Tuning a minibinder against the theta subunit of DNA polymerase III

The target is theta, a small subunit of the replicative DNA polymerase III of Enterobacterales. The site is largely helical, mixing charged and polar side chains with hydrophobic and aromatic ones, and it extends onto nearby loops.

Target sequence: MPHNLAARSREERDRINVDLAASGVAYKERMNMPVIPHEVEMQQPESQREYFRERLQHYRNASLQFPRGTDPVYFKEEGK

The starting binder has 71 residues and two helices: SSSDKKKILKILKELYRIFKTRFEDAKQIYEEALENDDDDDDLDQFLKNLENFREPLEPTQELIEKLEKKS

Here is the predicted structure of the unmutated complex.
Amino acid sequence: MPHNLAARSREERDRINVDLAASGVAYKERMNMPVIPHEVEMQQPESQREYFRERLQHYRNASLQFPRGTDPVYFKEEGK
Amino acid sequence: SSSDKKKILKILKELYRIFKTRFEDAKQIYEEALENDDDDDDLDQFLKNLENFREPLEPTQELIEKLEKKS
């Protein structure tokens, strides 16, 4: 019998999955990777969309520590 | 300059660490979903997150290696 007493509940898995989705959106945005944030939000369970938006803002702020994906620093030729 | 390269390397290594950690989190969640016979639609959502964090790992690592090799 599969039982996950040491593992998290389904509700906890869903919350972590929403958090993962939010961080994925924020870092893809920052790195100029294709993403449609509204589409990702609508894929989340309706009861967790406010949580998604909260986490998205959190990760957008955290991602500011990195240069934008369009920054020339990522593409500079350095072979001198 | 050498100083600029070290700063960029620190940034890229932190990004790699973030992507790697989130990839491992997504993998654990996906594996738990499989163990609990979660619905196929729910599994797809977990798999999407796993793929989202797997995709940037190799390009980030390659850029780190390129910059370290040219120092």

All structures and outcomes here come from a prediction model, so real binding may differ. Each candidate is built on the incumbent, the best design so far, and compared with it. Substitutions are always in the binder.

K5R, early in the first helix, is predicted to be harmless, with no real gain. The lysine only grazes target E78, while the arginine forms a salt bridge with target E77. An exposed ion pair competes with water and may be worth little. The incumbent stays.

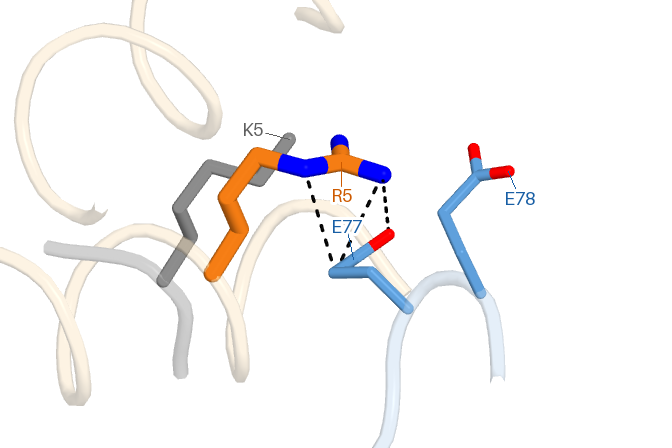
K5R beside target E77 and E78, with the old side chain gray, the new one orange and target residues blue, as in every close-up. These views use one predicted model apiece and draw its polar contacts as dashes; the text goes by what most predictions agree on, which may be fewer bonds.

I29F+K70S ranks worse and is dropped. In the first helix, I29 rests against target R8, R13 and I16, whereas the bulkier phenylalanine meets target L5 and R13. Near the binder's end, serine gives up the lysine's contact with target G79 and only brushes K76. Binder R22 also loses its salt bridge to target D19. Either substitution could be responsible.

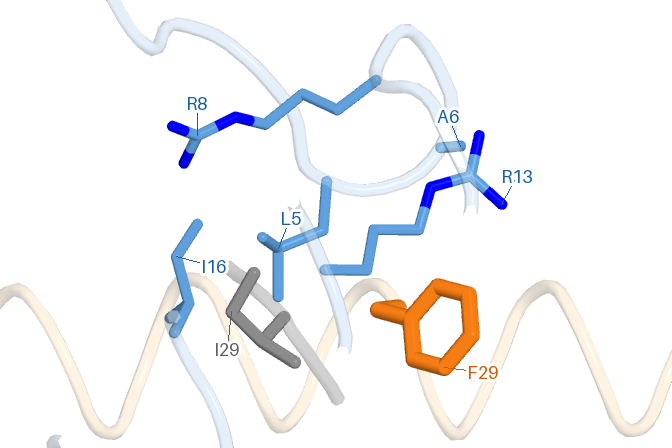
I29F among target L5, A6, R8, R13 and I16.

L63V, late in the second helix, gives a poorer predicted binder. Both side chains touch target Y74, so the contacts don't explain the drop. Valine is shorter and less comfortable in a helix, which may be why. Leucine stays.

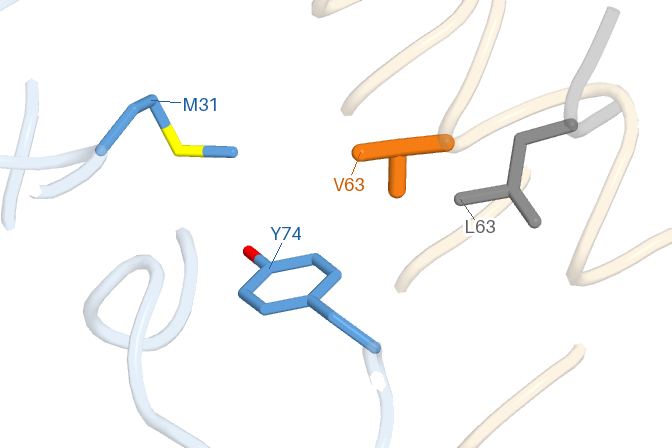
L63V with target M31 and Y74.

F46L+K48N, both in the second helix, ranks about level with the incumbent. F46 spans target R13 and N17, and leucine keeps only N17. Position 48 skims target Q43 with either side chain. The binder shifts on the target and its D42 stops leaning on target R10, apparently at little net cost. The pair is not adopted.

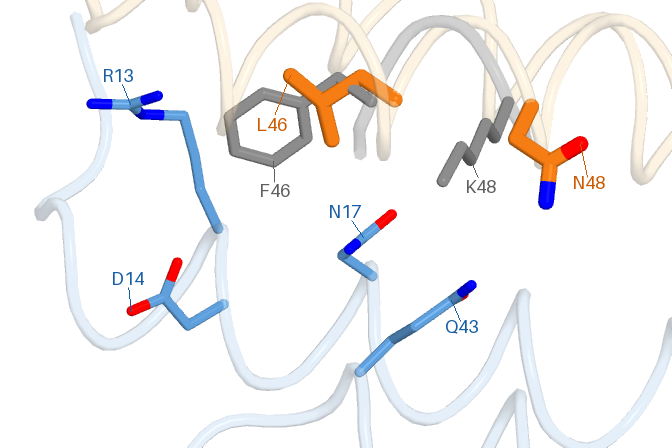
F46L+K48N with target R13, D14, N17 and Q43.

Q45D is predicted to be harmful and is discarded. This second-helix glutamine lightly touches target N17, Q43 and Q44, while aspartate only just reaches N17. Binder N49 loses its hydrogen bond to the backbone of target N17, and binder D42 ends up near the like-charged target D14. Another acid in this already acidic stretch of the binder may unsettle the polar contacts.

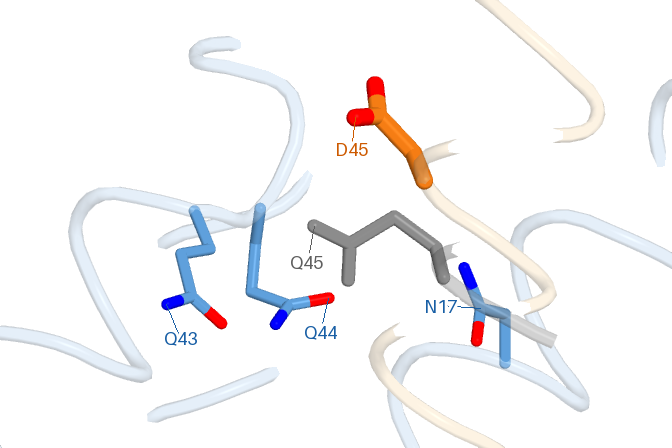
Q45D near target N17, Q43 and Q44.

With N36A, the design is less likely to bind, by the model. The asparagine ends the first helix and lies against target R13, but alanine has no consistent partner. Binder F46 loses R13 too. New contacts, from binder D40 to target R10 and binder L50 to target L20, seemingly fail to make up for the looser hold on that arginine. N36 remains.

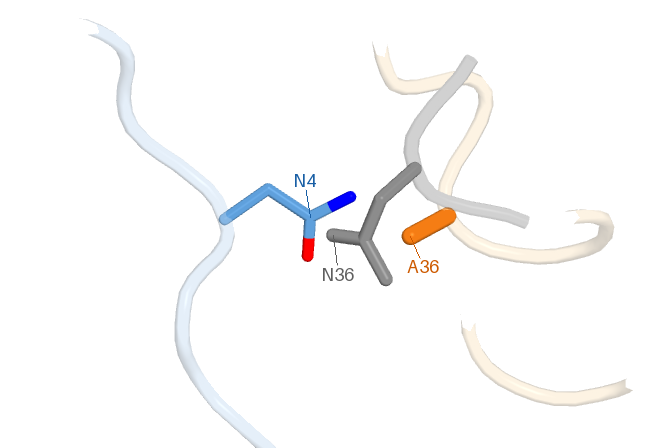
N36A with target N4, the old binder laid onto the new pose.

R22A+F53L ranks worse and is set aside. From the first helix, R22 forms a salt bridge with target D19 and lies along L20, which alanine hardly reaches. From the second, F53 covers target L20 and G24, and leucine retains only L20. The binder shifts, bringing its F19 against target S23 and Y59. This candidate cannot separate the effects of the two substitutions.

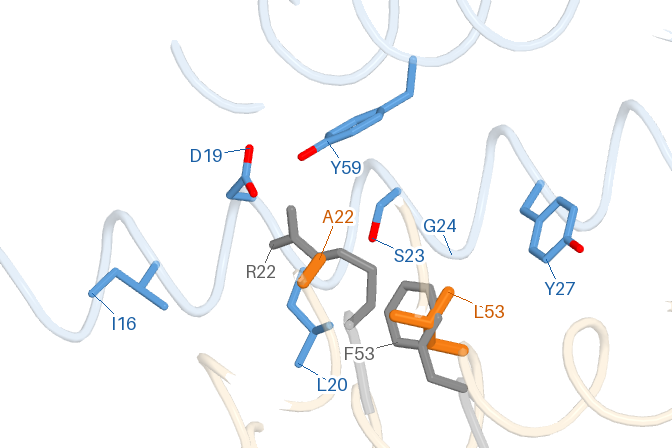
R22A+F53L with target I16, D19, L20, S23, G24, Y27 and Y59.

N52L is predicted to be helpful and becomes the incumbent. The asparagine, midway along the second helix, has only a glancing contact with target K28. Leucine settles against target G24, V25 and V40, a nonpolar patch where glycine leaves room for an incoming side chain. Burying that patch plausibly explains the gain, which comes despite the loss of binder R22's salt bridge to target D19 and a close approach of binder D42 to target D14.

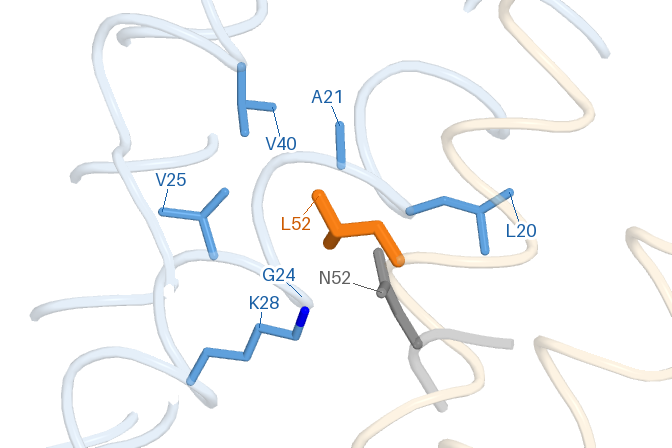
N52L among target L20, A21, G24, V25, K28 and V40.

D4Y+P56V makes a better predicted binder, and both are carried forward. At the start of the first helix, D4 has no regular partner, while tyrosine lays its ring against target V73. In the second helix, valine keeps the proline's contacts with target Y27 and K28 but not M33. Added hydrophobic contact could help, as could restoring a helical backbone NH by removing proline, but neither substitution is tested alone.

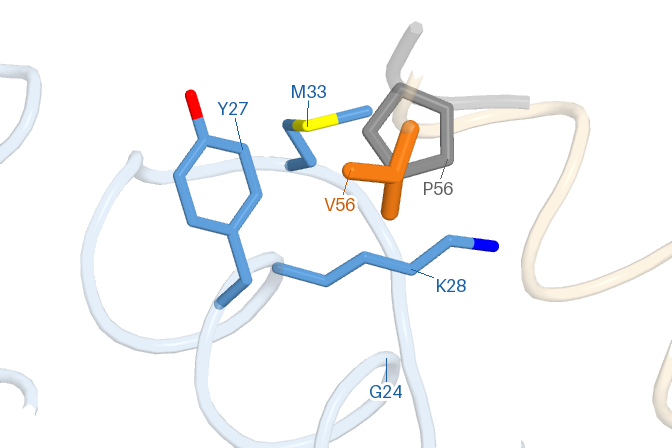
P56V with target G24, Y27, K28 and M33.

F53L on its own ranks far worse. In this incumbent the ring covers target L20, S23 and G24, whereas leucine makes only faint contact with L20 and S23. Binder K5 and Q45 also lose contacts, and the return of binder R22's salt bridge to target D19 is no rescue. A broad, flat ring seems to fill this shallow surface in a way leucine cannot. F53 stays.

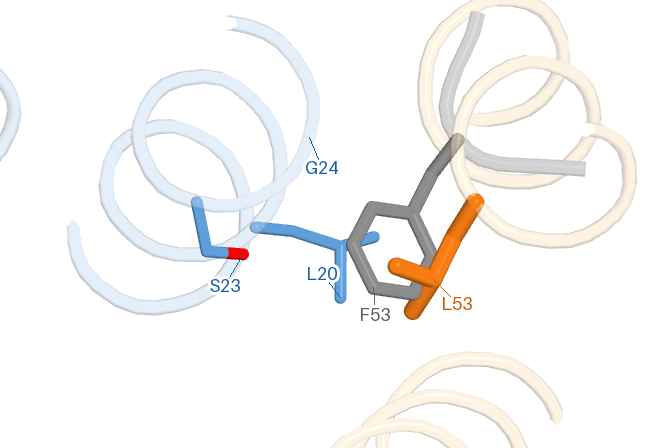
F53L against target L20, S23 and G24.

A33V, late in the first helix, is predicted to be harmful and is left behind. Alanine and valine both touch target R13, but binder R22, A26 and L50 all lose contact with target L20. The branched side chain may nudge the helices off that leucine, outweighing contacts gained at target N17 and V73.

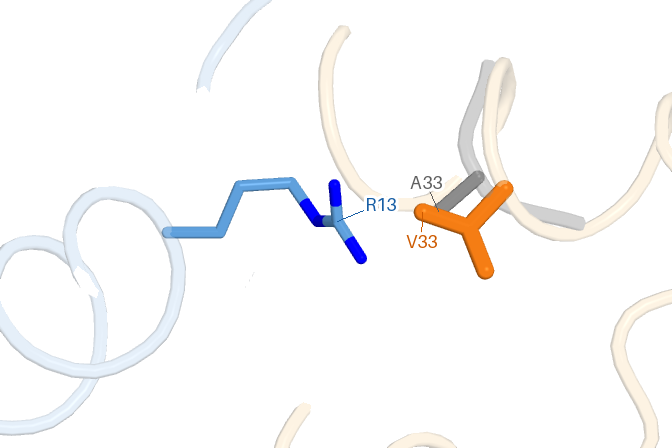
A33V next to target R13.

K5F leaves the ranking essentially unchanged. By now the lysine rests against target V73, and phenylalanine touches both V73 and K76. As with arginine earlier, an extra contact from this position brings no clear benefit, so lysine is kept.

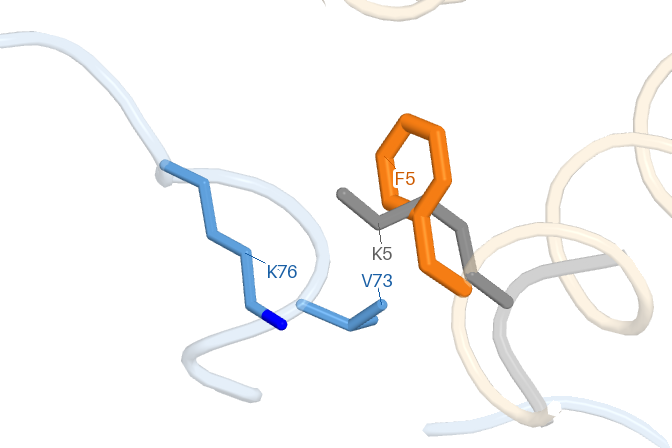
K5F with target V73 and K76.

P59N is more likely to bind, by the model, and takes over as incumbent. This second-helix proline is only loosely in touch with target M33. Asparagine sits against M33 and target Y27 and hydrogen bonds to Y27, while neighboring binder T60 gains a backbone hydrogen bond to the same tyrosine. A small amide suits a ring bearing a hydroxyl, and losing the proline may also let the helix sit more naturally.

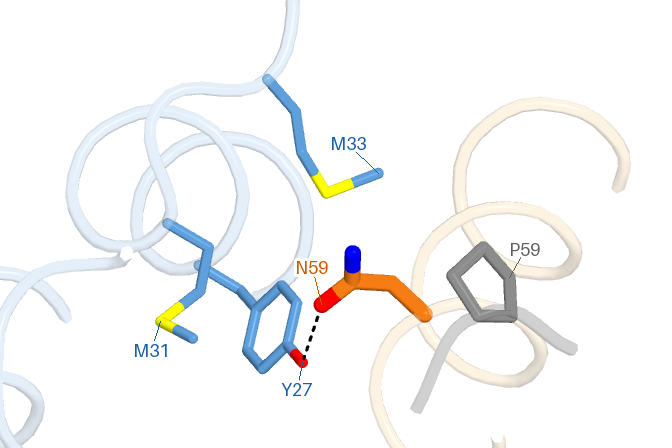
P59N with target Y27, M31 and M33.

Q45N is predicted to be harmless, though no improvement. Glutamine here hydrogen bonds to target N17 and Q44 and touches Q43, while the shorter asparagine holds only Q44. Set beside Q45D on the starting design, this suggests that a neutral amide matters more than length. Q45 is retained.

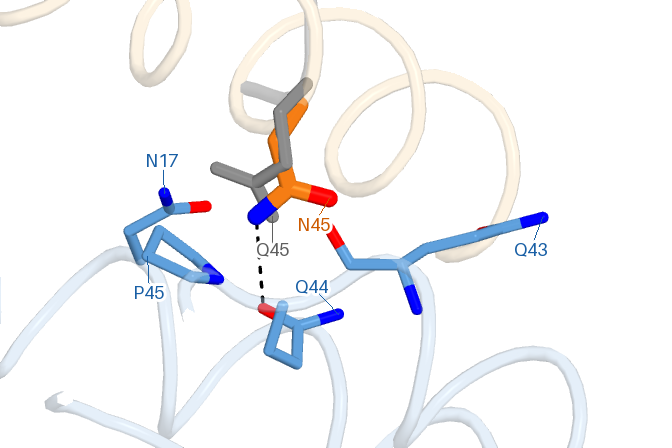
Q45N with target N17, Q43, Q44 and P45.

I11V+I29V, both in the first helix, ranks neither better nor worse. V11 loosens the isoleucine's contact with target F66, while V29 keeps target R13 and I16 and adds R8. Salt bridges appear from binder D25 to target R8 and binder D38 to target R10, as binder R22, A33 and Q45 lose contacts. The changes may offset one another, and the incumbent stands.

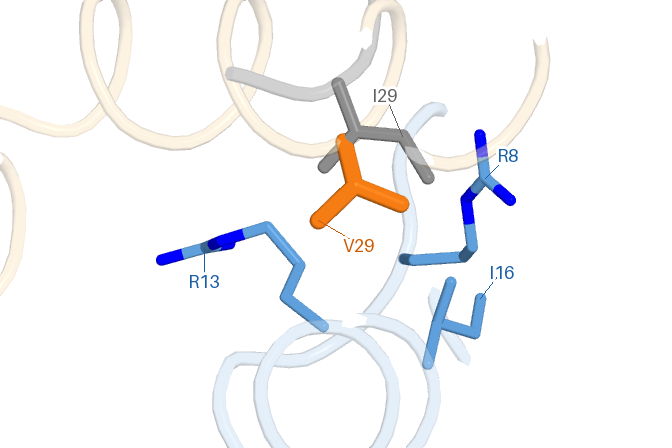
I29V with target R8, R13 and I16.

F53L, now in the design containing N59, yields a poorer predicted binder. Leucine holds target L20 but gives up the ring's contacts with S23 and G24. Hydrogen bonds from binder R22 to target S23 and from binder Q45 to target N17 also disappear. This again points to a need for the ring's breadth, and phenylalanine stays.

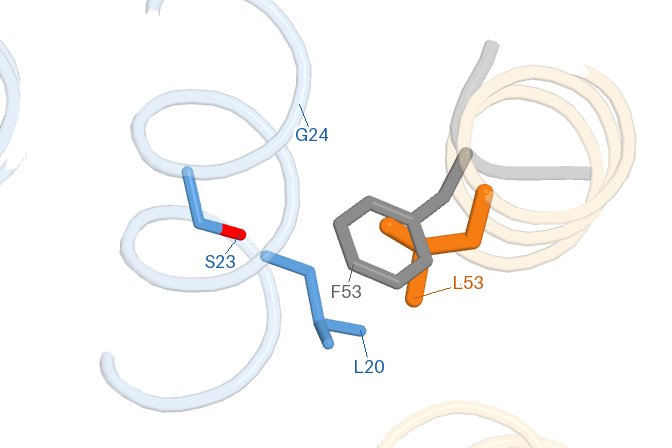
F53L with target L20, S23 and G24.

The best design overall carries D4Y+N52L+P56V+P59N. It ranks far better than the start, and the model is confident in its interface.

Final sequence: SSSYKKKILKILKELYRIFKTRFEDAKQIYEEALENDDDDDDLDQFLKNLELFREVLENTQELIEKLEKKS

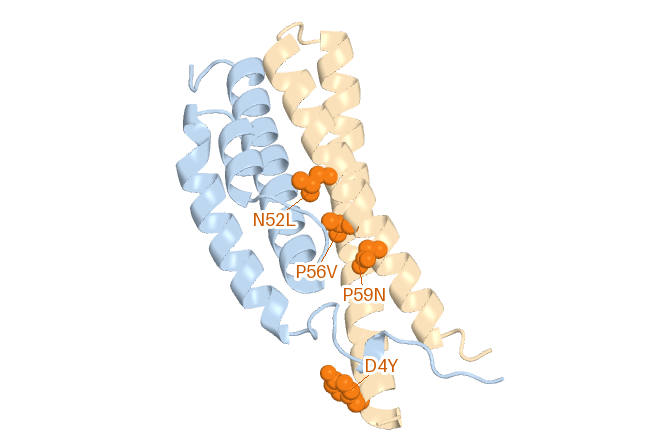
The final complex, with the target pale blue, the binder pale orange and the side chains that differ from the start as orange spheres.

The predictions favor a hydrophobic center over the target helix running from L20 to K28. Binder F53 should stay broad and aromatic over target L20, S23 and G24, and position 52 does better with leucine reaching target G24 and V40. Target Y27 draws nonpolar contact from binder F19 and V56 and hydrogen bonds from binder N59 and T60.

On one flank, the model favors neutral amides at binder 45 and 49 facing target N17 and Q44, with asparagine at 36 and a small alanine at 33 near target R13. On the other, binder I8, I11, L15 and L63 cover target F66, V73 and Y74. Binder Y4 joins them, though its benefit is seen only together with V56.

The substitutions to avoid, on these predictions, are leucine at 53, valine at 33 or 63, aspartate at 45 and alanine at 36. Extra contacts from position 5 earn little, while filling the nonpolar patch beside target G24 and hydrogen bonding to target Y27 are the best-supported routes to stronger predicted binding.